Biochemist: The target is an acyl carrier protein from Acidobacteriota: MSNQELTERVRGIIAASQHLAPEKVTADSTFEELGIDSLDGINILFAVESEFNINIPDDAAQSIRSVRDVVDGIAKLLDQGQEGQAALRA

The starting nanobody, numbered sequentially, is: QVQLVETGGGLVQPGGSLRLSCTASGFTSSEGIYTWYRQAPGKQRELVAVILPKYDETNYTDSVRGRFTISRDNTKNMVYLQMNSLKPEDTAVYYCNVGLRPSWGQGTQVTVSS

Backbone model:
Amino acid sequence: MSNQELTERVRGIIAASQHLAPEKVTADSTFEELGIDSLDGINILFAVESEFNINIPDDAAQSIRSVRDVVDGIAKLLDQGQEGQAALRA
Amino acid sequence: QVQLVETGGGLVQPGGSLRLSCTASGFTSSEGIYTWYRQAPGKQRELVAVILPKYDETNYTDSVRGRFTISRDNTKNMVYLQMNSLKPEDTAVYYCNVGLRPSWGQGTQVTVSS
Repeated sequence: MSNQELTERVRGIIAASQHLAPEKVTADSTFEELGIDSLDGINILFAVESEFNINIPDDAAQSIRSVRDVVDGIAKLLDQGQEGQAALRA
Repeated sequence: QVQLVETGGGLVQPGGSLRLSCTASGFTSSEGIYTWYRQAPGKQRELVAVILPKYDETNYTDSVRGRFTISRDNTKNMVYLQMNSLKPEDTAVYYCNVGLRPSWGQGTQVTVSS
């Protein structure tokens, strides 16, 4: 999955979850700019975990403040998951 | 494995208060995300309150803001939900959780009589 494809899917999840017009959610949008508070952020991250079948560490989850943060976090976890995927996802 | 035990629920009158407690056995992380959810009859479970201890942040859903307070006892690895000015709409089973993982205890029933 390309970084661009990942970004588009994340933007879609956030827009749907927060009832925002898709064009308002850009790759560099911050949660603050979008009116997404920390409680909304937890709901978004739960949806992201379900969509990508990943487990976001609590420390990383607490640092997420933007669309780009979410995308970067997912990309990192998917790379790590691919290395361990034979053990975990098979 | 983390086991979550919620206590402190009960029957209260509108305007009353309750304090819920959450004990997480097998859990030792000081940086864990703690949440309270609730599920009213016939409704989906909803996130009510969160602590993000890394940045000392708390937050609440709008319907409880100003009435509920989530807190943590660092020395006891305990999480609390202080619920004041209770309304019939707060009637639900309340669940605590640690992290973003779907692991649910039995919950504790809160009933606010109309």

Structural biologist: All structures and binding effects here are computed predictions rather than measurements.

Biochemist: What does I33Y+P53L do? In CDR1, I33 contacts target I42, D58 and Q62, while P53 in CDR2 grazes Q62.

Structural biologist: It is predicted to bind more weakly, with no reliable pose. Tyrosine may be too bulky, but either mutation could be responsible.

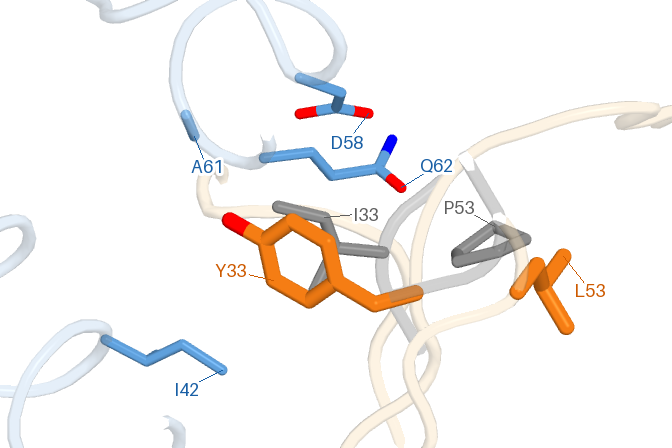
I33Y+P53L near target I42, D58, A61 and Q62, with old side chains gray, new ones orange and target residues blue. Only one of the repeated predictions is pictured each time, with dashes for its possible hydrogen bonds; the text counts only contacts that most of the models share.

Biochemist: And K54L? This CDR2 lysine forms a salt bridge with target D59 and hydrogen-bonds to Q62 and S63.

Structural biologist: Predicted binding is essentially unchanged. Leucine keeps the packing and backbone bond to Q62, so the salt bridge seems dispensable.

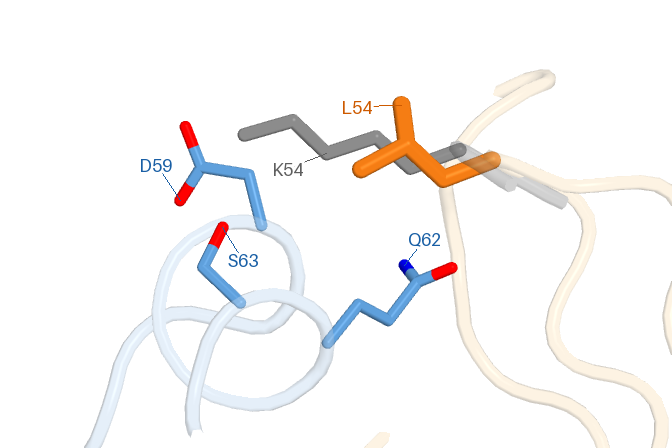
K54L near target D59, Q62 and S63.

Biochemist: In CDR1, E31 sits near the like-charged target D59, and its backbone bonds to Q62. What about E31S?

Structural biologist: It is predicted to bind about as well as the parent. The backbone bond survives, and the repulsion it removes apparently costs little.

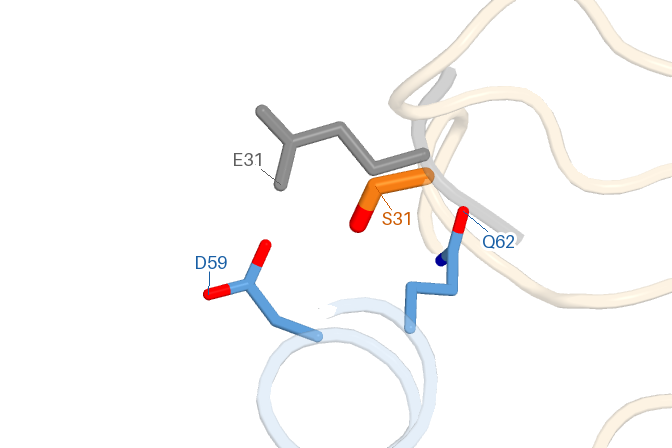
E31S near target D59 and Q62.

Biochemist: L52S changes a CDR2 leucine lying against target S38, I42 and Q62.

Structural biologist: That is predicted to impair binding severely, leaving no dependable pose. Serine is probably too small and polar to cover I42.

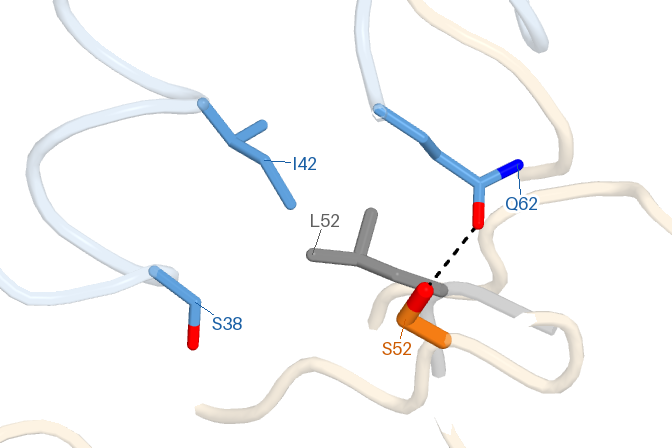
L52S near target S38, I42 and Q62.

Biochemist: K54R+V98L replaces the lysine paired with target D59 and a CDR3 valine without steady contacts.

Structural biologist: This mutant is predicted to bind more weakly, and its placement is uncertain. Arginine keeps the charge, so the parent's contacts offer no clear explanation.

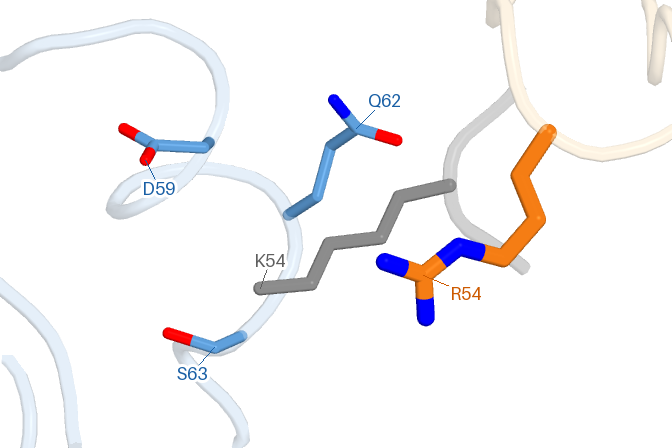
K54R near target D59, Q62 and S63.

Biochemist: What about Y55Q+N59F in CDR2? Y55 touches target Q62 and S63, while N59 hydrogen-bonds to D37 and S38.

Structural biologist: It is predicted to bind far more weakly, without a trustworthy pose. Phenylalanine cannot make those hydrogen bonds and glutamine lacks tyrosine's ring, so both may contribute.

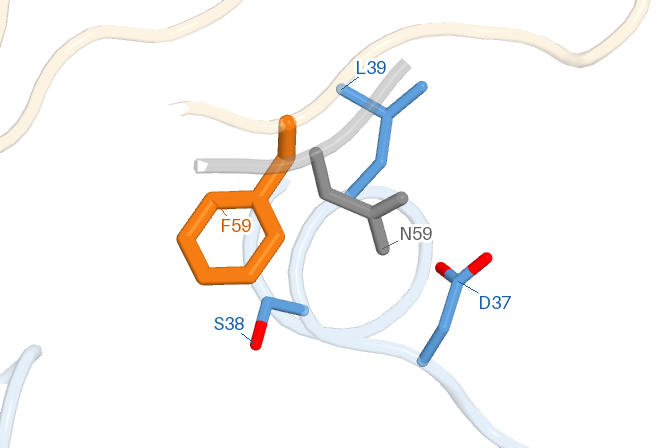
N59F near target D37, S38 and L39.

Biochemist: K54I+L100R changes that lysine again, plus the CDR3 leucine against target I42, L45, E49 and I56.

Structural biologist: It is predicted to improve binding and becomes the parent. I54 holds onto target Q62. R100 packs against I42, L45 and F46, forms salt bridges with E49 and D58, and bonds to the I56 backbone. Arginine plausibly suits this hydrophobic patch edged with acids, though neither mutation appears alone. Elsewhere, binder Y37 gains contact with target F46, while binder L52 loses its steady contacts.

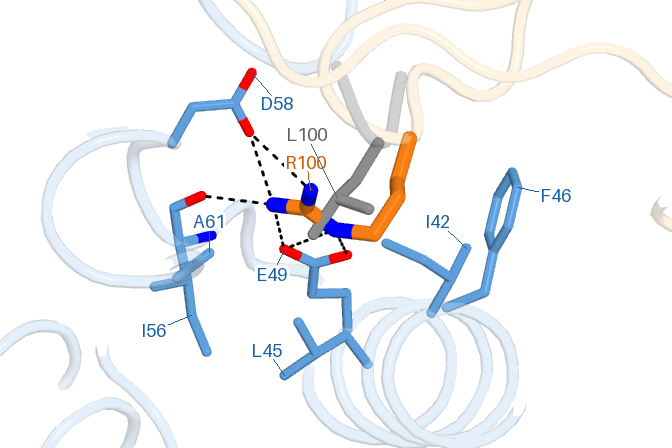
L100R near target I42, L45, F46, E49, I56, D58 and A61.

Biochemist: And P53T+R101Q? P53 now rests on target Q62, and R101 in CDR3 brushes F46 and N55.

Structural biologist: The pair is predicted to impair binding. T53 gains a backbone bond to target Q62, but Q101 has no steady contact. Binder G99 also loses its bond to target N55, and R100 its packing against I42, which may outweigh the gain.

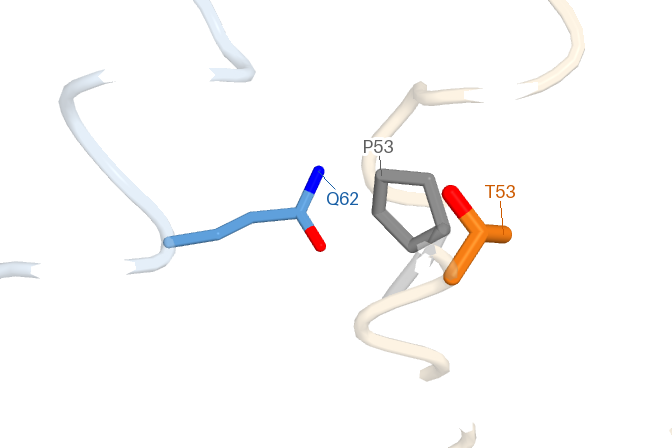
P53T near target Q62.

Biochemist: I33V shortens the residue against target D58 and Q62, whose backbone also bonds to D58.

Structural biologist: It is predicted to bind much more weakly, with no convincing pose. Only a methyl group goes, suggesting a very exact fit.

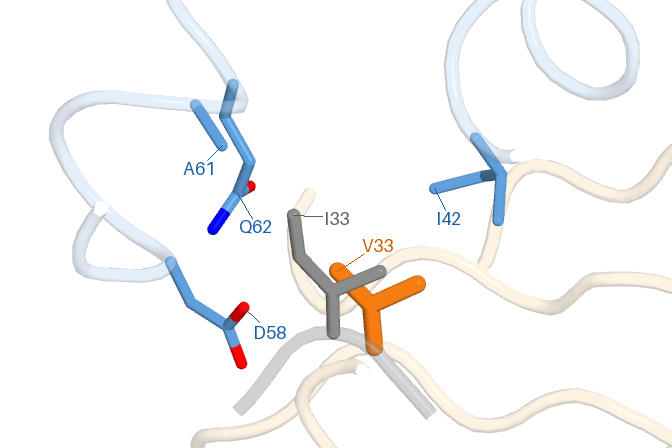
I33V near target I42, D58, A61 and Q62.

Biochemist: What about R101Q alone, given the arginine's light contact with target F46 and N55?

Structural biologist: Predicted binding holds steady, and glutamine brushes the same residues. That points to P53T, or the combination, for the earlier loss.

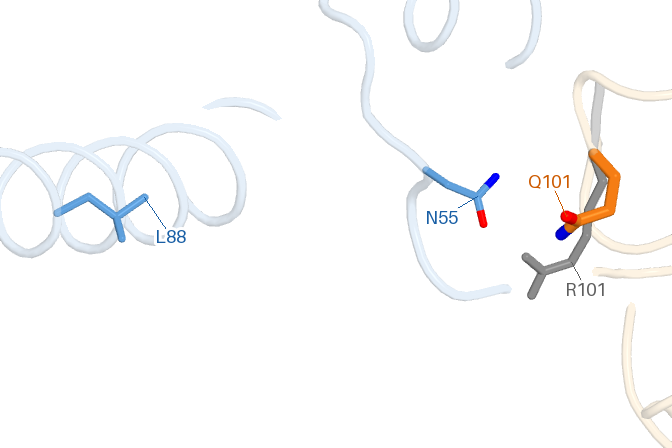
R101Q near target N55 and L88.

Biochemist: Take I33N+V50I+N97Y+R101M. I33 meets target D58 and Q62, V50 in CDR2 covers L39 and I42, and N97 and R101 in CDR3 skim F46.

Structural biologist: Together they are predicted to impair binding greatly, and no pose is reliable. Position 33's apparent sensitivity makes I33N a suspect, but nothing isolates it.

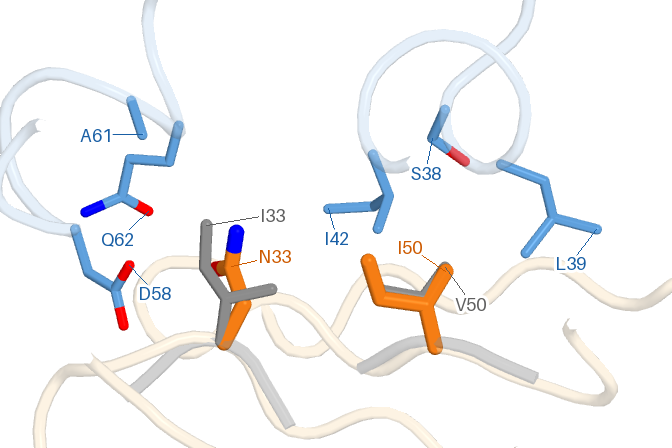
I33N+V50I, laid onto the parent's pose, near target S38, L39, I42, D58, A61 and Q62.

Biochemist: And N59F+G99P+R100K+R101A? N59 bonds to target D37 and S38, G99 to N55, and R100 to E49 and D58, while R101 is peripheral.

Structural biologist: It is predicted to bind far more weakly, with its pose unresolved. Proline lacks a backbone NH, lysine makes fewer hydrogen bonds than arginine, and phenylalanine removes a polar group. Any could matter.

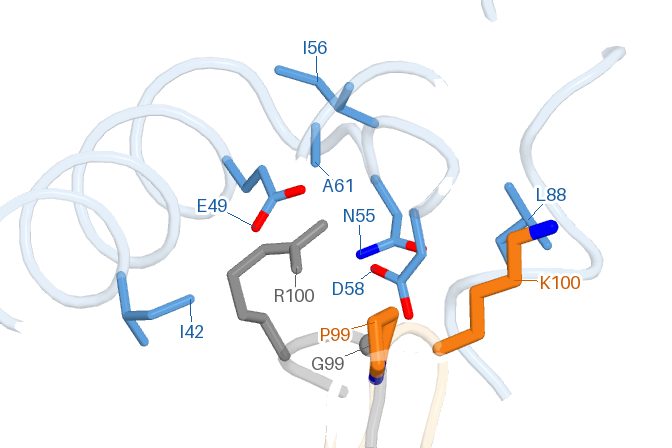
R100K+G99P, laid onto the parent's pose, near target I42, E49, N55, I56, D58, A61 and L88.

Biochemist: E31R reverses the charge of a residue that now only grazes target D58.

Structural biologist: It is predicted to impair binding sharply, with no credible pose. The contacts don't explain this, since a positive charge would seem to suit the nearby acids.

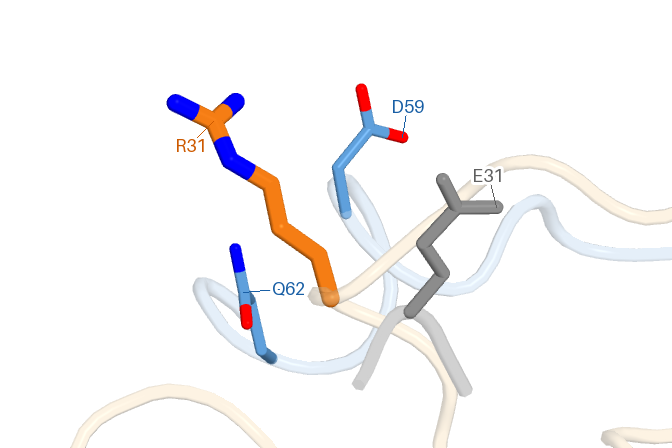
E31R near target D59 and Q62.

Biochemist: What of I54P+G99N+R100L+S103A? I54 bonds to target Q62, G99 to N55, and R100 to E49 and D58. S103 in CDR3 has no steady partner.

Structural biologist: This mutant is predicted to bind much more weakly and cannot be placed reliably. Leucine forfeits the salt bridges, and the changes at 54 and 99 may distort contacting backbone.

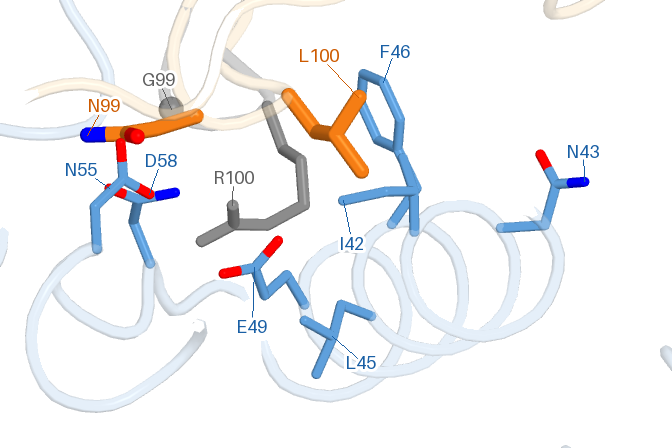
R100L+G99N, laid onto the parent's pose, near target I42, N43, L45, F46, E49, N55 and D58.

Biochemist: And L52F, where the parent's leucine has no lasting target contact?

Structural biologist: It is predicted to bind more tightly and becomes the parent. Phenylalanine reaches target S38 and I42, probably filling space that leucine leaves open. That fits the earlier result with the smaller serine.

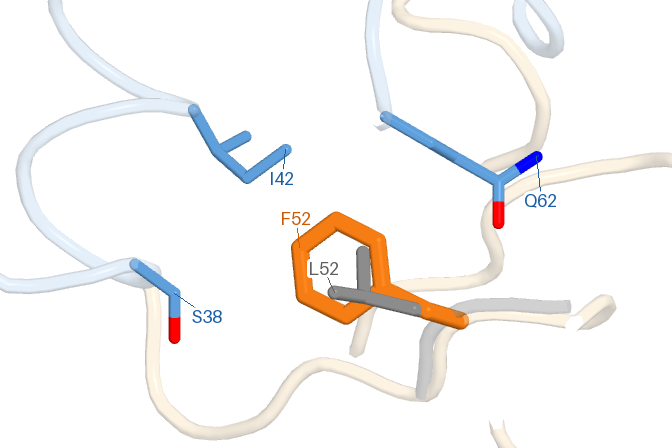
L52F near target S38, I42 and Q62.

Biochemist: N59K replaces the asparagine bonded to target D37 and S38.

Structural biologist: It is predicted to impair binding heavily, leaving the pose uncertain. Despite the neighbouring acid, this spot seems to need a compact hydrogen-bonding group, consistent with both N59F mutants.

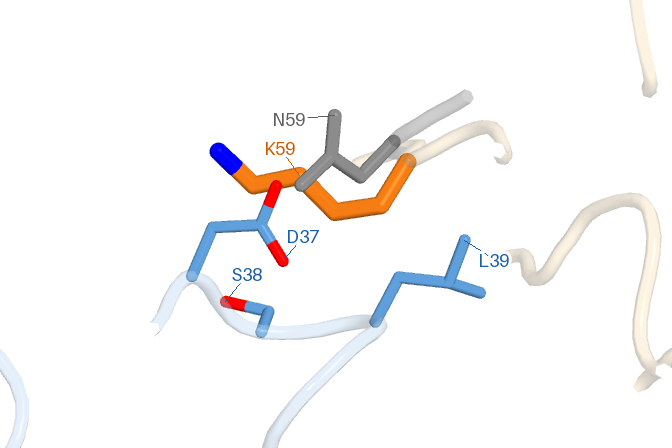
N59K near target D37, S38 and L39.

Biochemist: How about P53T+R100L? P53 lies against target Q62, and R100 links E49 and D58.

Structural biologist: It is predicted to bind far more weakly. T53 hardly reaches Q62. L100 still packs against target I42 and L45 but makes no salt bridges, and binder Y37 and W104 lose contact with target F46. Losing the arginine is the likelier cause, though it isn't isolated.

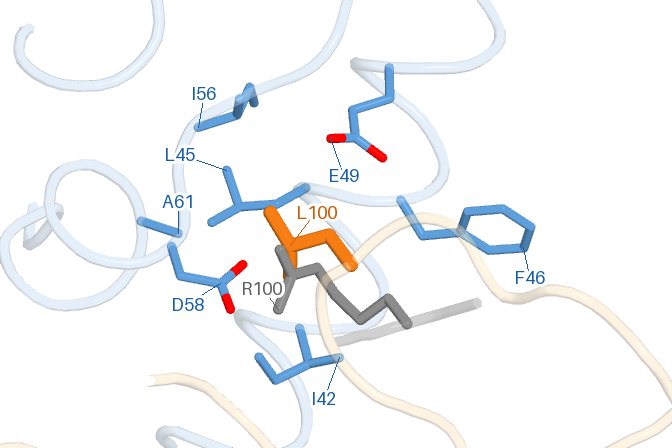
R100L near target I42, L45, F46, E49, I56, D58 and A61.

Biochemist: T28D+P53A+D56G+R100M changes those same two contacts, plus T28 in CDR1 and D56 in CDR2, neither steadily touching the target.

Structural biologist: Again, the mutant is predicted to bind much more weakly. D28 and G56 stay uninvolved, and A53 just grazes target Q62. M100 keeps some packing and makes a backbone bond to target D58, but the salt bridges go, suggesting that length cannot replace charge.

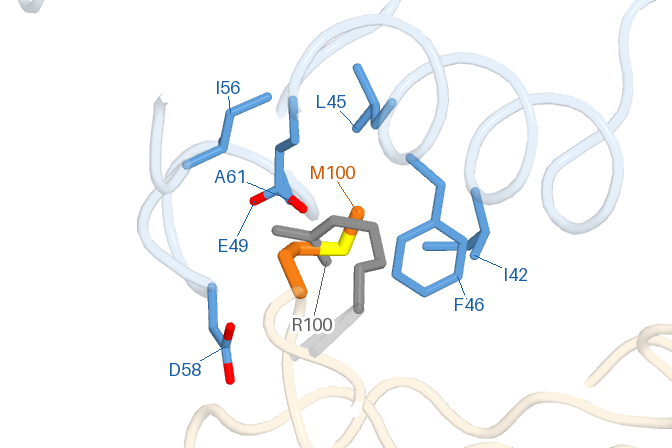
R100M near target I42, L45, F46, E49, I56, D58 and A61.

Biochemist: And S29L+P53T+R101Q+P102R? P53 touches target Q62 and R101 skims F46. S29 in CDR1 and P102 in CDR3 lack steady contacts.

Structural biologist: It is predicted to improve binding and is carried forward. R102 packs against target S50 and hydrogen-bonds to N53 and the I54 backbone. Binder T53 makes a backbone bond to target Q62, Q101 still skims F46, and L29 stays clear. Since P53T+R101Q was unfavorable in an earlier parent, R102's reach into a polar loop is the likeliest benefit, although no mutant separates it.

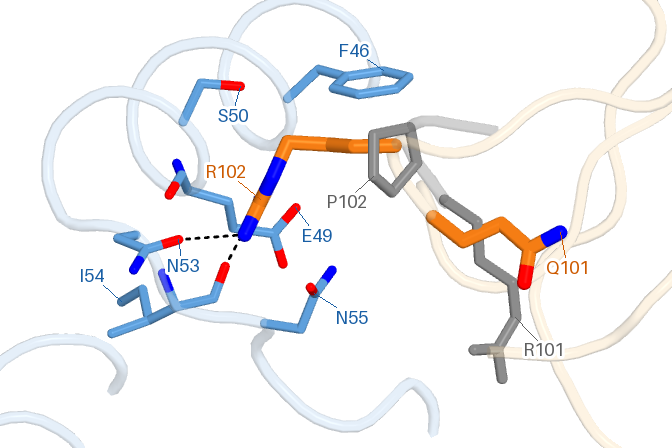
P102R+R101Q near target F46, E49, S50, N53, I54 and N55.

Biochemist: Which design is best overall?

Structural biologist: That one, carrying S29L+L52F+P53T+K54I+L100R+R101Q+P102R. It has a confidently modelled interface and is predicted to bind far more tightly than the start: QVQLVETGGGLVQPGGSLRLSCTASGFTLSEGIYTWYRQAPGKQRELVAVIFTIYDETNYTDSVRGRFTISRDNTKNMVYLQMNSLKPEDTAVYYCNVGRQRSWGQGTQVTVSS

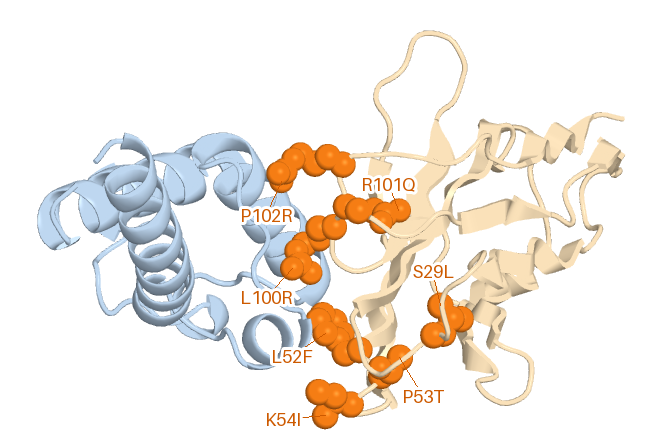
The final complex, with the target pale blue, the binder pale orange and side chains that differ from the start as orange spheres.

Biochemist: So what does this target want from a binder?

Structural biologist: The predictions favor hydrophobic cover for its helical residues L39, I42 and F46, with polar partners around them. On the binder, that means isoleucine at 33 and a large hydrophobic residue such as phenylalanine at 52, supported by framework Y37, L47 and W104 and by V50. Arginine at 100 pairs with target E49 and D58, asparagine at 59 bonds to target D37 and S38, and arginine at 102 appears useful for reaching target N53. Backbone bonds run from binder 53 and 54 to target Q62, and from binder G99 to target N55. Positions 54 and 101 need no charge.

The predictions argue against resizing I33, putting a small polar residue at 52, or replacing N59 or R100. They also discourage adding positive charge just because an acid is near, as E31R and N59K illustrate.